Researcher: The target is a bacterial NIPSNAP domain-containing protein. The site spans a helical surface rich in hydrophobic side chains and a neighbouring strand, and the binder is a 74-residue minibinder.

Target sequence: MYYEMRTYTLKVGTVKEYLKHFEEVGLPVISKYAKLVGWWYSEIGELNQIIHIWAYESLDDRTERRTALYRDKAWLEEFIPVAFPMLLRQESVLMRPADFSPIK

Starting binder: PNEFVDKYSPSVRRRFLAHVADFRAEYEDEVESGEITRKHVYILFAIAGDDLASDEPMEFSEEFLEEVKDILSQ

Structure prediction before any mutation:
Amino acid sequence: MYYEMRTYTLKVGTVKEYLKHFEEVGLPVISKYAKLVGWWYSEIGELNQIIHIWAYESLDDRTERRTALYRDKAWLEEFIPVAFPMLLRQESVLMRPADFSPIK
Amino acid sequence: PNEFVDKYSPSVRRRFLAHVADFRAEYEDEVESGEITRKHVYILFAIAGDDLASDEPMEFSEEFLEEVKDILSQ
């Protein structure tokens, strides 16, 4: 199993709006293609960040699922145009679990 | 000054133009009717992000966004 941790830095003051738009518009769409492990936002430390982790069976599985997502018209035309302008930085780390991890 | 040319290498710019061509084919009706807007610029970069060095800052100037919109509208 592969896990992708995505860390987005958002424009100051937009985290609540991003969460609302993702819950209402983005999540119903992306749930058809990808498995959410967890979604967090920074409380202390570096503020205006969201962190979310997705699970994939393989690197090929990730490519296939993300390709299908970015062909979905609701994702491209309803979610992206509202969400994308809030982003300042987008980071990704593709991870493998350690043998002792409770999530493998 | 052309912000896109200054920011990206020749190979990144080449991949960008390939994405522009694919985008214009997908949104052919909007291109022909003159309905390409700032929304379409965000869609282009959302699709092409991995190919355009996705670890680059996502913040774009208003001038850059208008430049890309004009390129898509051609």
């Amino acid at each position: 199993m592969y896990y992708e941790m995505r860390t987005y830095t958002l424009k100051v003051g937009t985290v609540k709006e991003y969460l609302k738009h993702f819950e209402e518009v983005g999540l119903p769409v992306i749930s058809k293609y990808a498995k959410l492990v967890g979604w967090w936002y920074s409380e202390i430390g570096e503020l205006n960040q969201i962190i979310h982790i997705w699970a994939y069976e393989s690197l090929d599985d990730r490519t296939e699922r993300r390709t299908a997502l970015y062909r979905d018209k609701a994702w491209l035309e309803e979610f992206i145009p509202v969400a994308f302008p809030m982003l300042l930085r987008q980071e990704s780390v593709l991870m493998r679990p350690a043998d002792f991890s409770p999530i493998k | 000054p052309n912000e896109f040319v200054d920011k990206y290498s020749p190979s990144v710019r080449r991949r960008f133009l390939a994405h522009v061509a694919d985008f214009r084919a997908e949104y052919e009706d909007e291109v022909e009717s003159g309905e390409i807007t700032r929304k379409h610029v965000y869609i282009l970069f959302a699709i092409a992000g991995d190919d355009l060095a996705s670890d680059e800052p996502m913040e774009f100037s208003e001038e850059f966004l208008e430049e890309v919109k004009d390129i898509l509208s051609q």

Modeller: Every structure and outcome here is a computed prediction, with no experimental check. At the start, the binder's second helix lies against target Leu76, Glu77, Ile80, Pro81, Phe84 and Pro85. Its first helix adds polar contacts, and a loop reaches target Leu88 and Arg89. All mutations are in the binder, and each candidate is compared with the template, the best design so far.

Researcher: What does p.Glu26Tyr/p.Ile43Tyr do, in the first and second helices?

Modeller: Predicted affinity decreases. In the template, Glu26 forms a salt bridge with target Lys73, and Ile43 rests on target Leu76, Glu77 and Pro81. The candidate cannot be placed reliably, so lost charge and added bulk are both only possible causes.

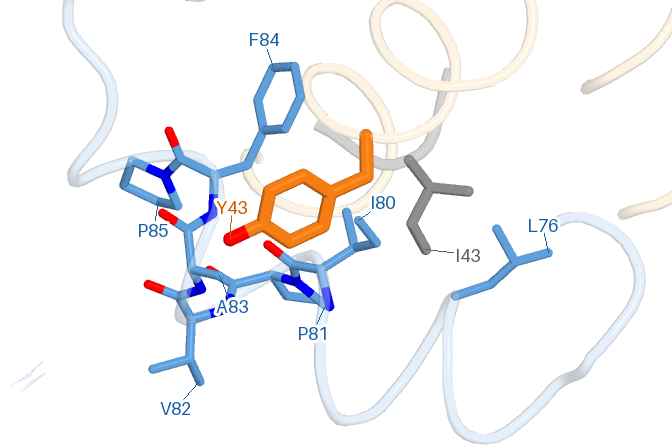
Close-up of p.Ile43Tyr laid onto the template's pose, with the old side chain gray, the new one orange and target residues, including Leu76, Ile80 and Pro81, blue. These views use one predicted model apiece and draw its polar contacts as dashes; the text counts only contacts that most of the models share.

Researcher: And p.Ala46Leu, in the second helix?

Modeller: It is predicted to weaken binding. Ala46 sits against target Ile80 and Phe84, and with leucine no dependable arrangement emerges. There may be room for little more than a methyl group.

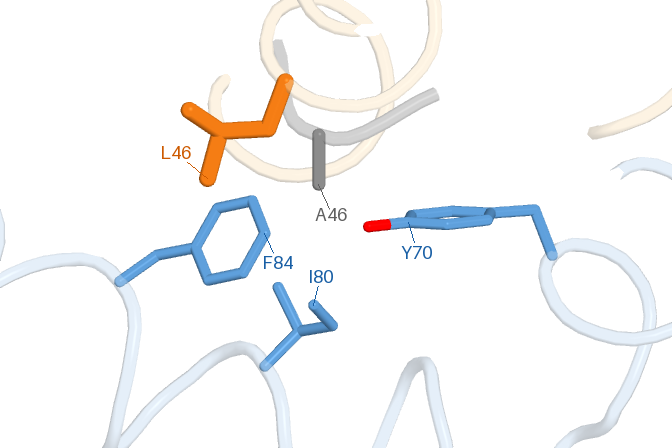
The p.Ala46Leu mutation beside target Tyr70, Ile80 and Phe84.

Researcher: What about p.Ala46Ile?

Modeller: The predicted effect is negative, and the docking is again uncertain. Two differently branched side chains both fare worse than alanine, which suggests that size is the obstacle.

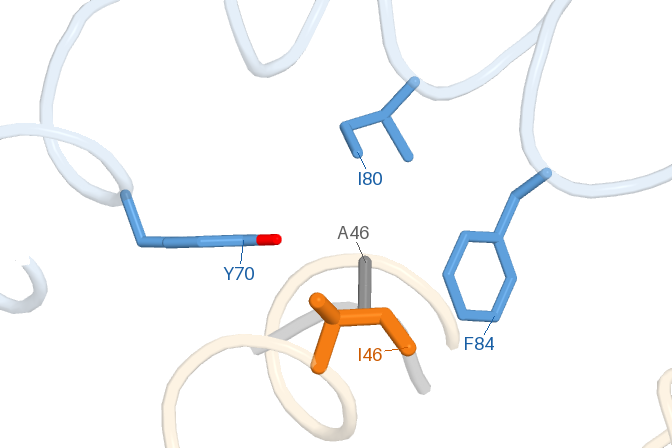
The p.Ala46Ile mutation beside target Tyr70, Ile80 and Phe84.

Researcher: How does p.Lys39Asn/p.Ile43Val fare, along the same helix?

Modeller: It is predicted to impair binding. Both original side chains touch target Pro81. Shortening them may remove nonpolar contact, but the candidate has no trustworthy placement and the two effects cannot be separated.

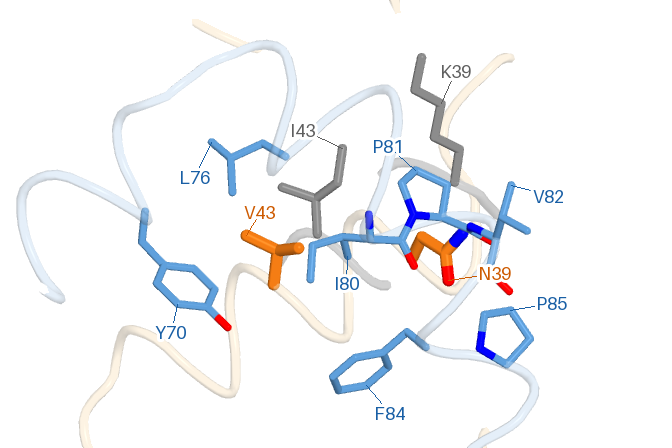
The p.Lys39Asn/p.Ile43Val candidate on the template's pose, with target Leu76, Ile80 and Pro81.

Researcher: And p.Ile43Thr/p.Ala46Leu?

Modeller: Predicted affinity decreases, with no clear binding mode. Leu46 is already unfavorable alone, and a smaller, more polar residue at 43 does not rescue it.

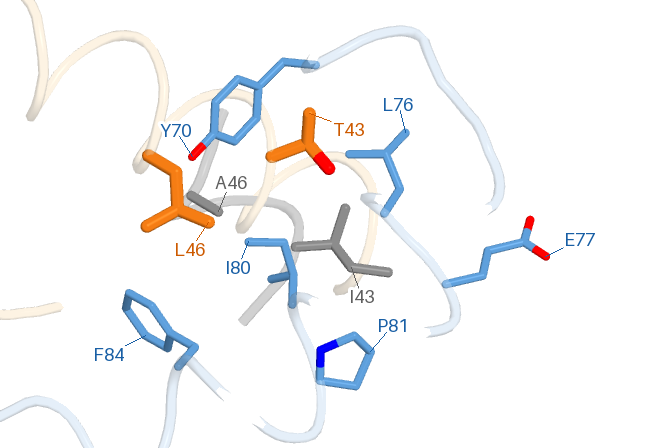
The p.Ile43Thr/p.Ala46Leu pair near target Leu76, Ile80 and Phe84.

Researcher: What happens with p.Tyr27Phe, in the first helix?

Modeller: Binding is predicted to weaken. Tyr27 hydrogen-bonds to target Glu77, and phenylalanine lacks the necessary hydroxyl. That bond may help position this template, though the candidate's geometry is too uncertain to confirm it.

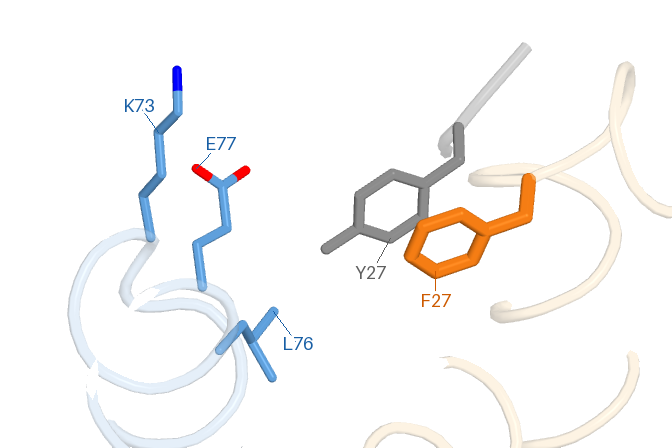
The p.Tyr27Phe mutation with target Lys73, Leu76 and Glu77.

Researcher: What about p.Phe45Leu/p.Pro57Glu, in the second helix and the following loop?

Modeller: Predicted affinity increases greatly, and this becomes the template. Leu45 keeps the contact with target Phe84, while Glu57 grazes target Leu88 and Arg89, where proline had no stable contact. Binder Asp50 now meets target Tyr70, and binder Phe60 meets target Phe84. The smaller leucine may let its neighbours settle around that ring, and removing proline may free the loop, but this candidate cannot divide the credit.

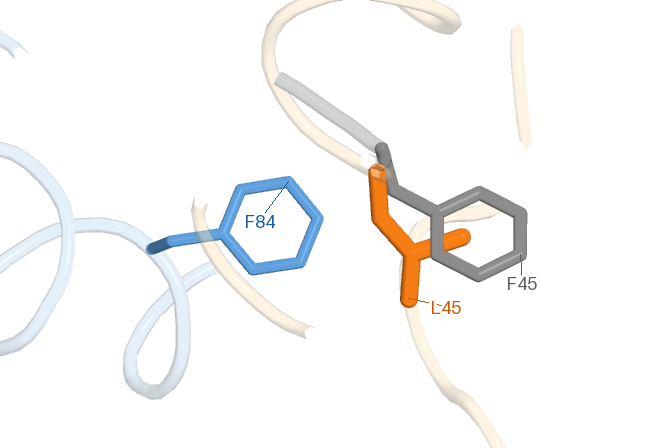
The p.Phe45Leu mutation beside target Phe84.

Researcher: What does p.Met58Phe do in that loop?

Modeller: It is predicted to impair binding severely. Met58 contacts target Phe84 and Leu87 through Gln90, with a backbone hydrogen bond to Leu88. Phenylalanine only skims the strand, and binder Leu45 loses target Phe84. Despite new contacts elsewhere, a rigid ring seems unable to fit where flexible methionine does.

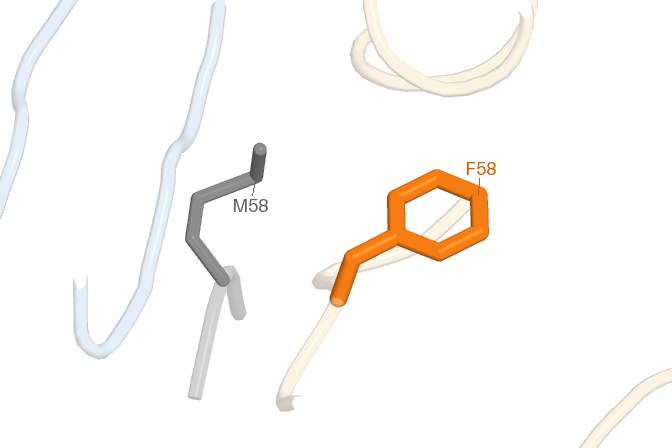
The p.Met58Phe mutation, with the template laid onto the candidate's pose and no target residue near enough to draw.

Researcher: And p.Ile47Thr/p.Glu56Ser, in the second helix and loop?

Modeller: The predicted effect is strongly negative. Residue 47 moves from target Leu76 to Tyr70, residue 56 loses its backbone hydrogen bond with target Gln90, and binder Met58 leaves target Leu88. Serine has the same backbone groups as glutamate, so the loop probably shifts, through either mutation.

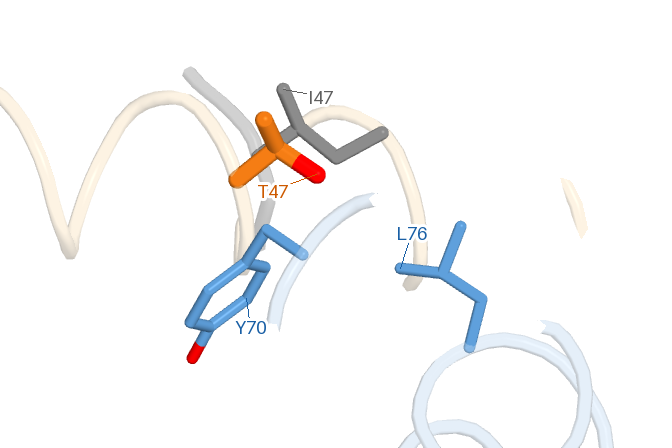
The p.Ile47Thr mutation with target Tyr70 and Leu76.

Researcher: How does p.Tyr27Asp compare?

Modeller: Predicted affinity decreases sharply, and the binder's placement becomes unreliable. Aspartate is short and negatively charged, so like phenylalanine it probably cannot replace tyrosine's hydrogen bond to target Glu77.

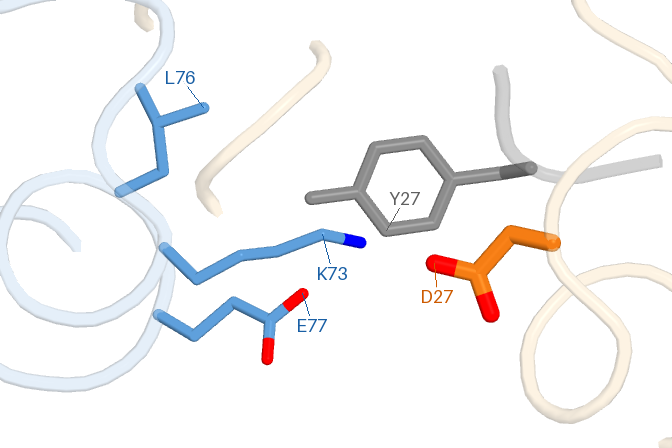
The p.Tyr27Asp candidate on the template's pose, with target Lys73, Leu76 and Glu77.

Researcher: What about p.Phe60Tyr, in the loop?

Modeller: It is predicted to strengthen binding and is carried into the template. Phe60 touches only target Phe84. Tyr60 also reaches target Leu87, Leu88 and Gln90, pairing its backbone with Leu88 and hydrogen-bonding to Gln90. A ring with a polar tip plausibly suits this border between hydrophobic and polar surface.

Elsewhere, binder Ile47 gains target Tyr70, and binder Asp50 gains a salt bridge to target Arg6 and a backbone hydrogen bond with target Arg62. Binder Tyr27 and Ile43 release target Glu77, and binder Met58 leaves target Phe84, so those contacts appear dispensable in this arrangement.

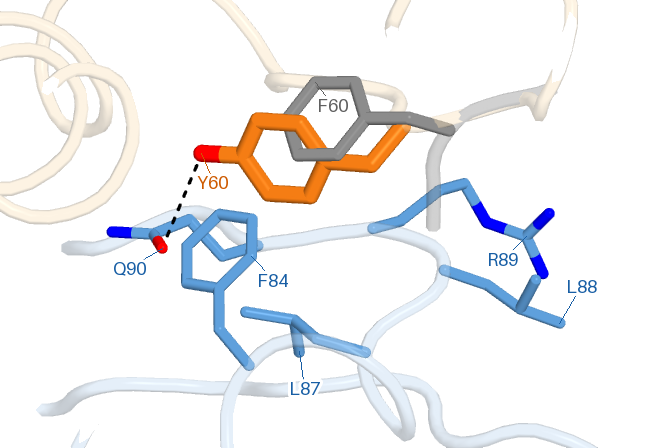
The p.Phe60Tyr mutation, with the earlier binder laid onto the new pose, near target Phe84, Leu87, Leu88 and Gln90.

Researcher: And p.Ala46Met/p.Met58Phe?

Modeller: Predicted affinity decreases. Met46 keeps alanine's contacts with target Tyr70, Ile80 and Phe84. Phe58 retains a backbone hydrogen bond to target Gln90 but loses methionine's packing there, and binder Asp50 no longer rests against target Arg66. Crowding at 46 or a poorer fit at 58 could be responsible.

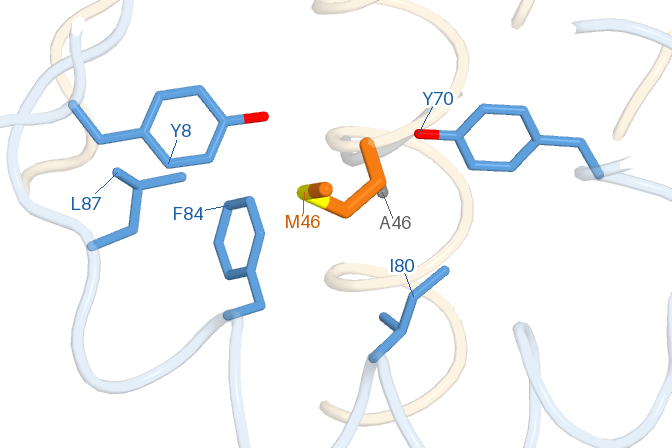
The p.Ala46Met mutation among target Tyr70, Ile80 and Phe84.

Researcher: What does p.Ala46Phe/p.Glu59Lys do?

Modeller: It is predicted to weaken binding greatly. Phe46 trades target Tyr70 for Leu87. In the loop, Glu59 lies against target Arg89, whereas lysine merely brushes target Leu88. The first helix regains its polar contacts, but binder Asp50 loses its bonds to target Arg62 and its packing on Arg66. The ring may lever the second helix away, and lysine may be repelled by target Arg89.

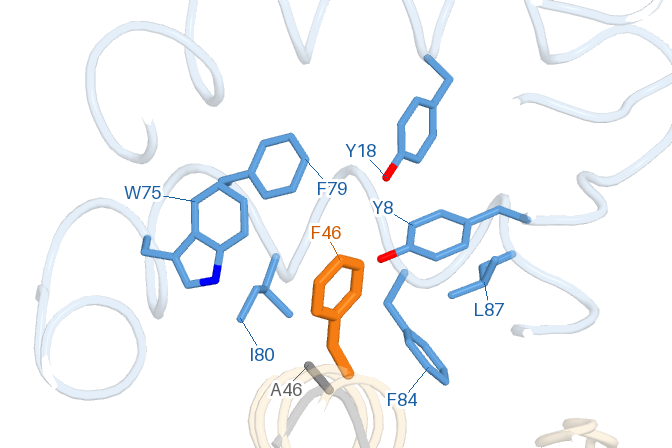
The p.Ala46Phe mutation among target residues including Ile80, Phe84 and Leu87.

Researcher: How about p.Tyr42Leu/p.Leu45Ala, both in the second helix?

Modeller: The predicted effect is large and negative. Tyr42 covers target Phe84 and Pro85, while leucine reaches only Pro85. Ala45 still touches target Phe84, but binder Asp50 again loses contacts with target Arg62 and Arg66. Together, the smaller side chains probably leave the hydrophobic patch poorly covered.

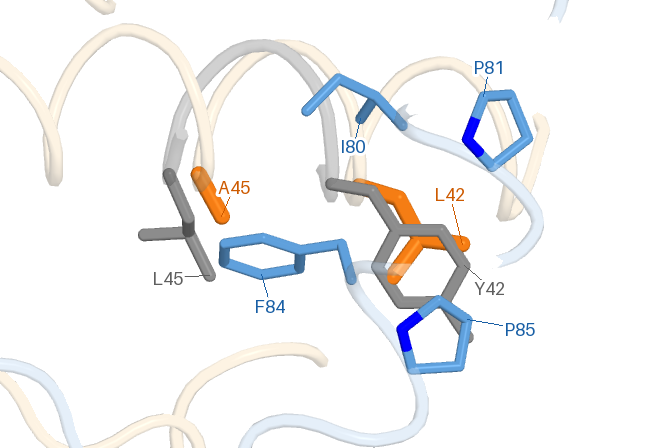
The p.Tyr42Leu/p.Leu45Ala pair with target Ile80, Pro81, Phe84 and Pro85.

Researcher: And p.Ile43Val/p.Glu57Leu?

Modeller: Predicted affinity decreases steeply, with no reliable complex. Ile43 has only glancing contact with target Leu76 and Ile80 here. Glu57 lies against target Arg89 and Glu91, so leucine removes both a possible attraction and a possible repulsion. These contacts do not explain so large a drop.

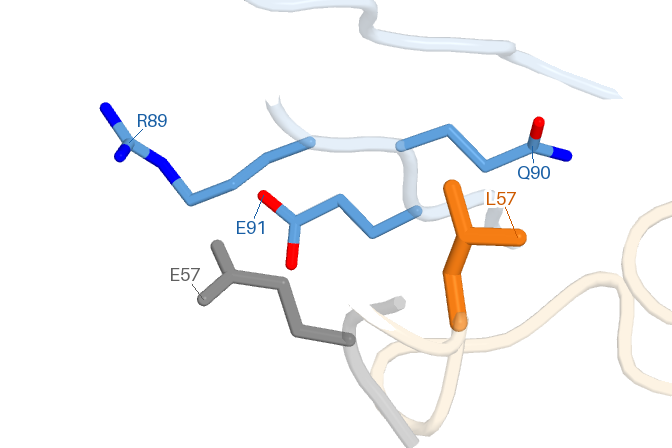
The p.Glu57Leu mutation on the template's pose, with target Arg89, Gln90 and Glu91.

Researcher: What about p.Glu3Lys, near the amino terminus?

Modeller: Predicted affinity is essentially unchanged, and the template stays. Neither residue makes a lasting contact with the target, which probably explains why reversing the charge matters little.

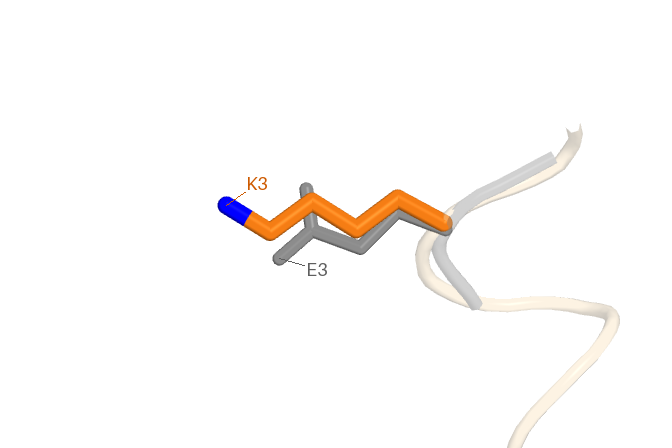
The p.Glu3Lys mutation, with no target residue near enough to draw.

Researcher: How does p.Tyr60Leu fare?

Modeller: It is predicted to impair binding substantially. Leucine keeps target Leu87 and Leu88, including the backbone bond, but loses target Phe84 and Gln90. Binder Leu45 and Asp50 also lose contacts. Leucine seems too short to span the target's helix and strand, and it has no hydroxyl to offer.

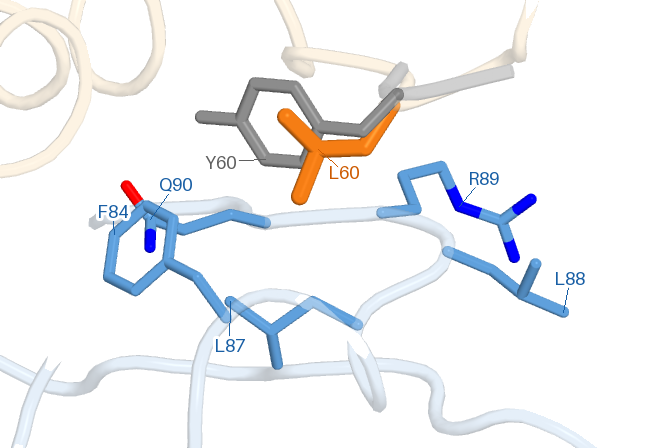
The p.Tyr60Leu mutation with target Phe84, Leu87, Leu88 and Gln90.

Researcher: And p.Ser54Lys/p.Tyr60Phe?

Modeller: Binding is predicted to weaken. At the end of the second helix, Ser54 makes a backbone hydrogen bond with target Ser92. Lysine only touches that residue and brings positive charge near target Arg6 and Arg62. Phe60 retains just target Phe84, and the binder shifts, regaining its first-helix contacts while Asp50 loses bonds to those arginines. Both repulsion and the missing hydroxyl may contribute.

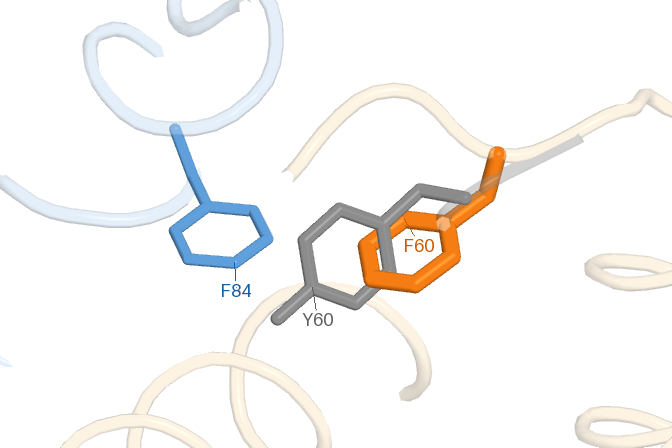
The p.Tyr60Phe mutation beside target Phe84, with the template laid onto the candidate's pose.

Researcher: What does the reversion p.Leu45Phe do?

Modeller: Predicted affinity decreases. Either residue touches target Phe84, but with phenylalanine, binder Tyr60 loses its packing against target Leu88. This single mutation shows that leucine is preferred in this template, perhaps because it leaves room for the loop to settle.

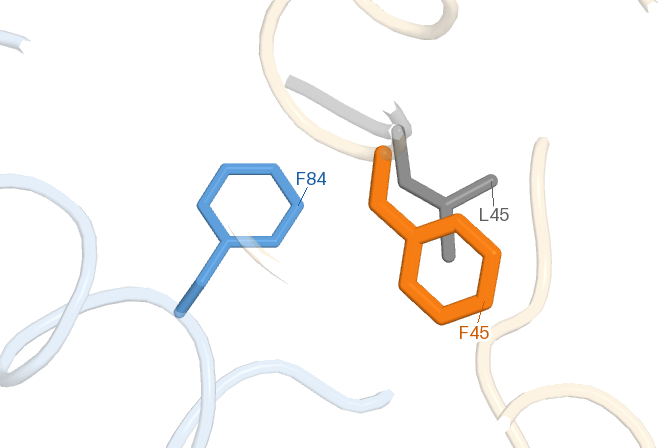
The p.Leu45Phe mutation beside target Phe84.

Researcher: Which design is best overall?

Modeller: The one carrying p.Phe45Leu/p.Pro57Glu/p.Phe60Tyr. Its predicted binding is far stronger than the starting design's, and its interface is modelled with confidence.

Final binder: PNEFVDKYSPSVRRRFLAHVADFRAEYEDEVESGEITRKHVYILLAIAGDDLASDEEMEYSEEFLEEVKDILSQ

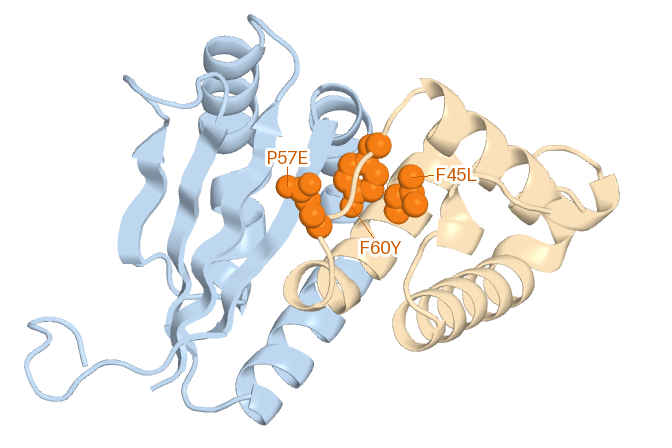
The whole final complex, with the target pale blue, the binder pale orange and side chains that differ from the start as orange spheres.

Researcher: So what does this target want from a binder?

Modeller: The predictions favor a close hydrophobic fit around target Phe84, made by binder Tyr42, a leucine at 45 and a small alanine at 46. Binder Lys39 and Ile47 flank that patch, on target Pro81 and Tyr70. Acidic residues meet the basic ones: binder Asp50 pairs with target Arg6, Arg62 and Arg66, and binder Glu62 with target Lys11, although neither position is varied.

Along the target's strand, they favor backbone hydrogen bonds from binder Ala53, Met58 and Tyr60 to target Ser92, Gln90 and Leu88, respectively. Position 60 does best with both a ring and a hydroxyl, and 58 with flexible methionine. Binder Glu57 and Glu59 sit against target Arg89, though their separate contributions are unresolved.

The predictions argue against bulk at 46, phenylalanine at 45 or 58, leucine at 60, and shrinking 42 and 45 together. Replacing Tyr27 is unfavorable in the templates where it bonds to target Glu77. Lysine at 54 or 59 and substitutions at 43 also look unfavorable, but that evidence comes only from paired mutations.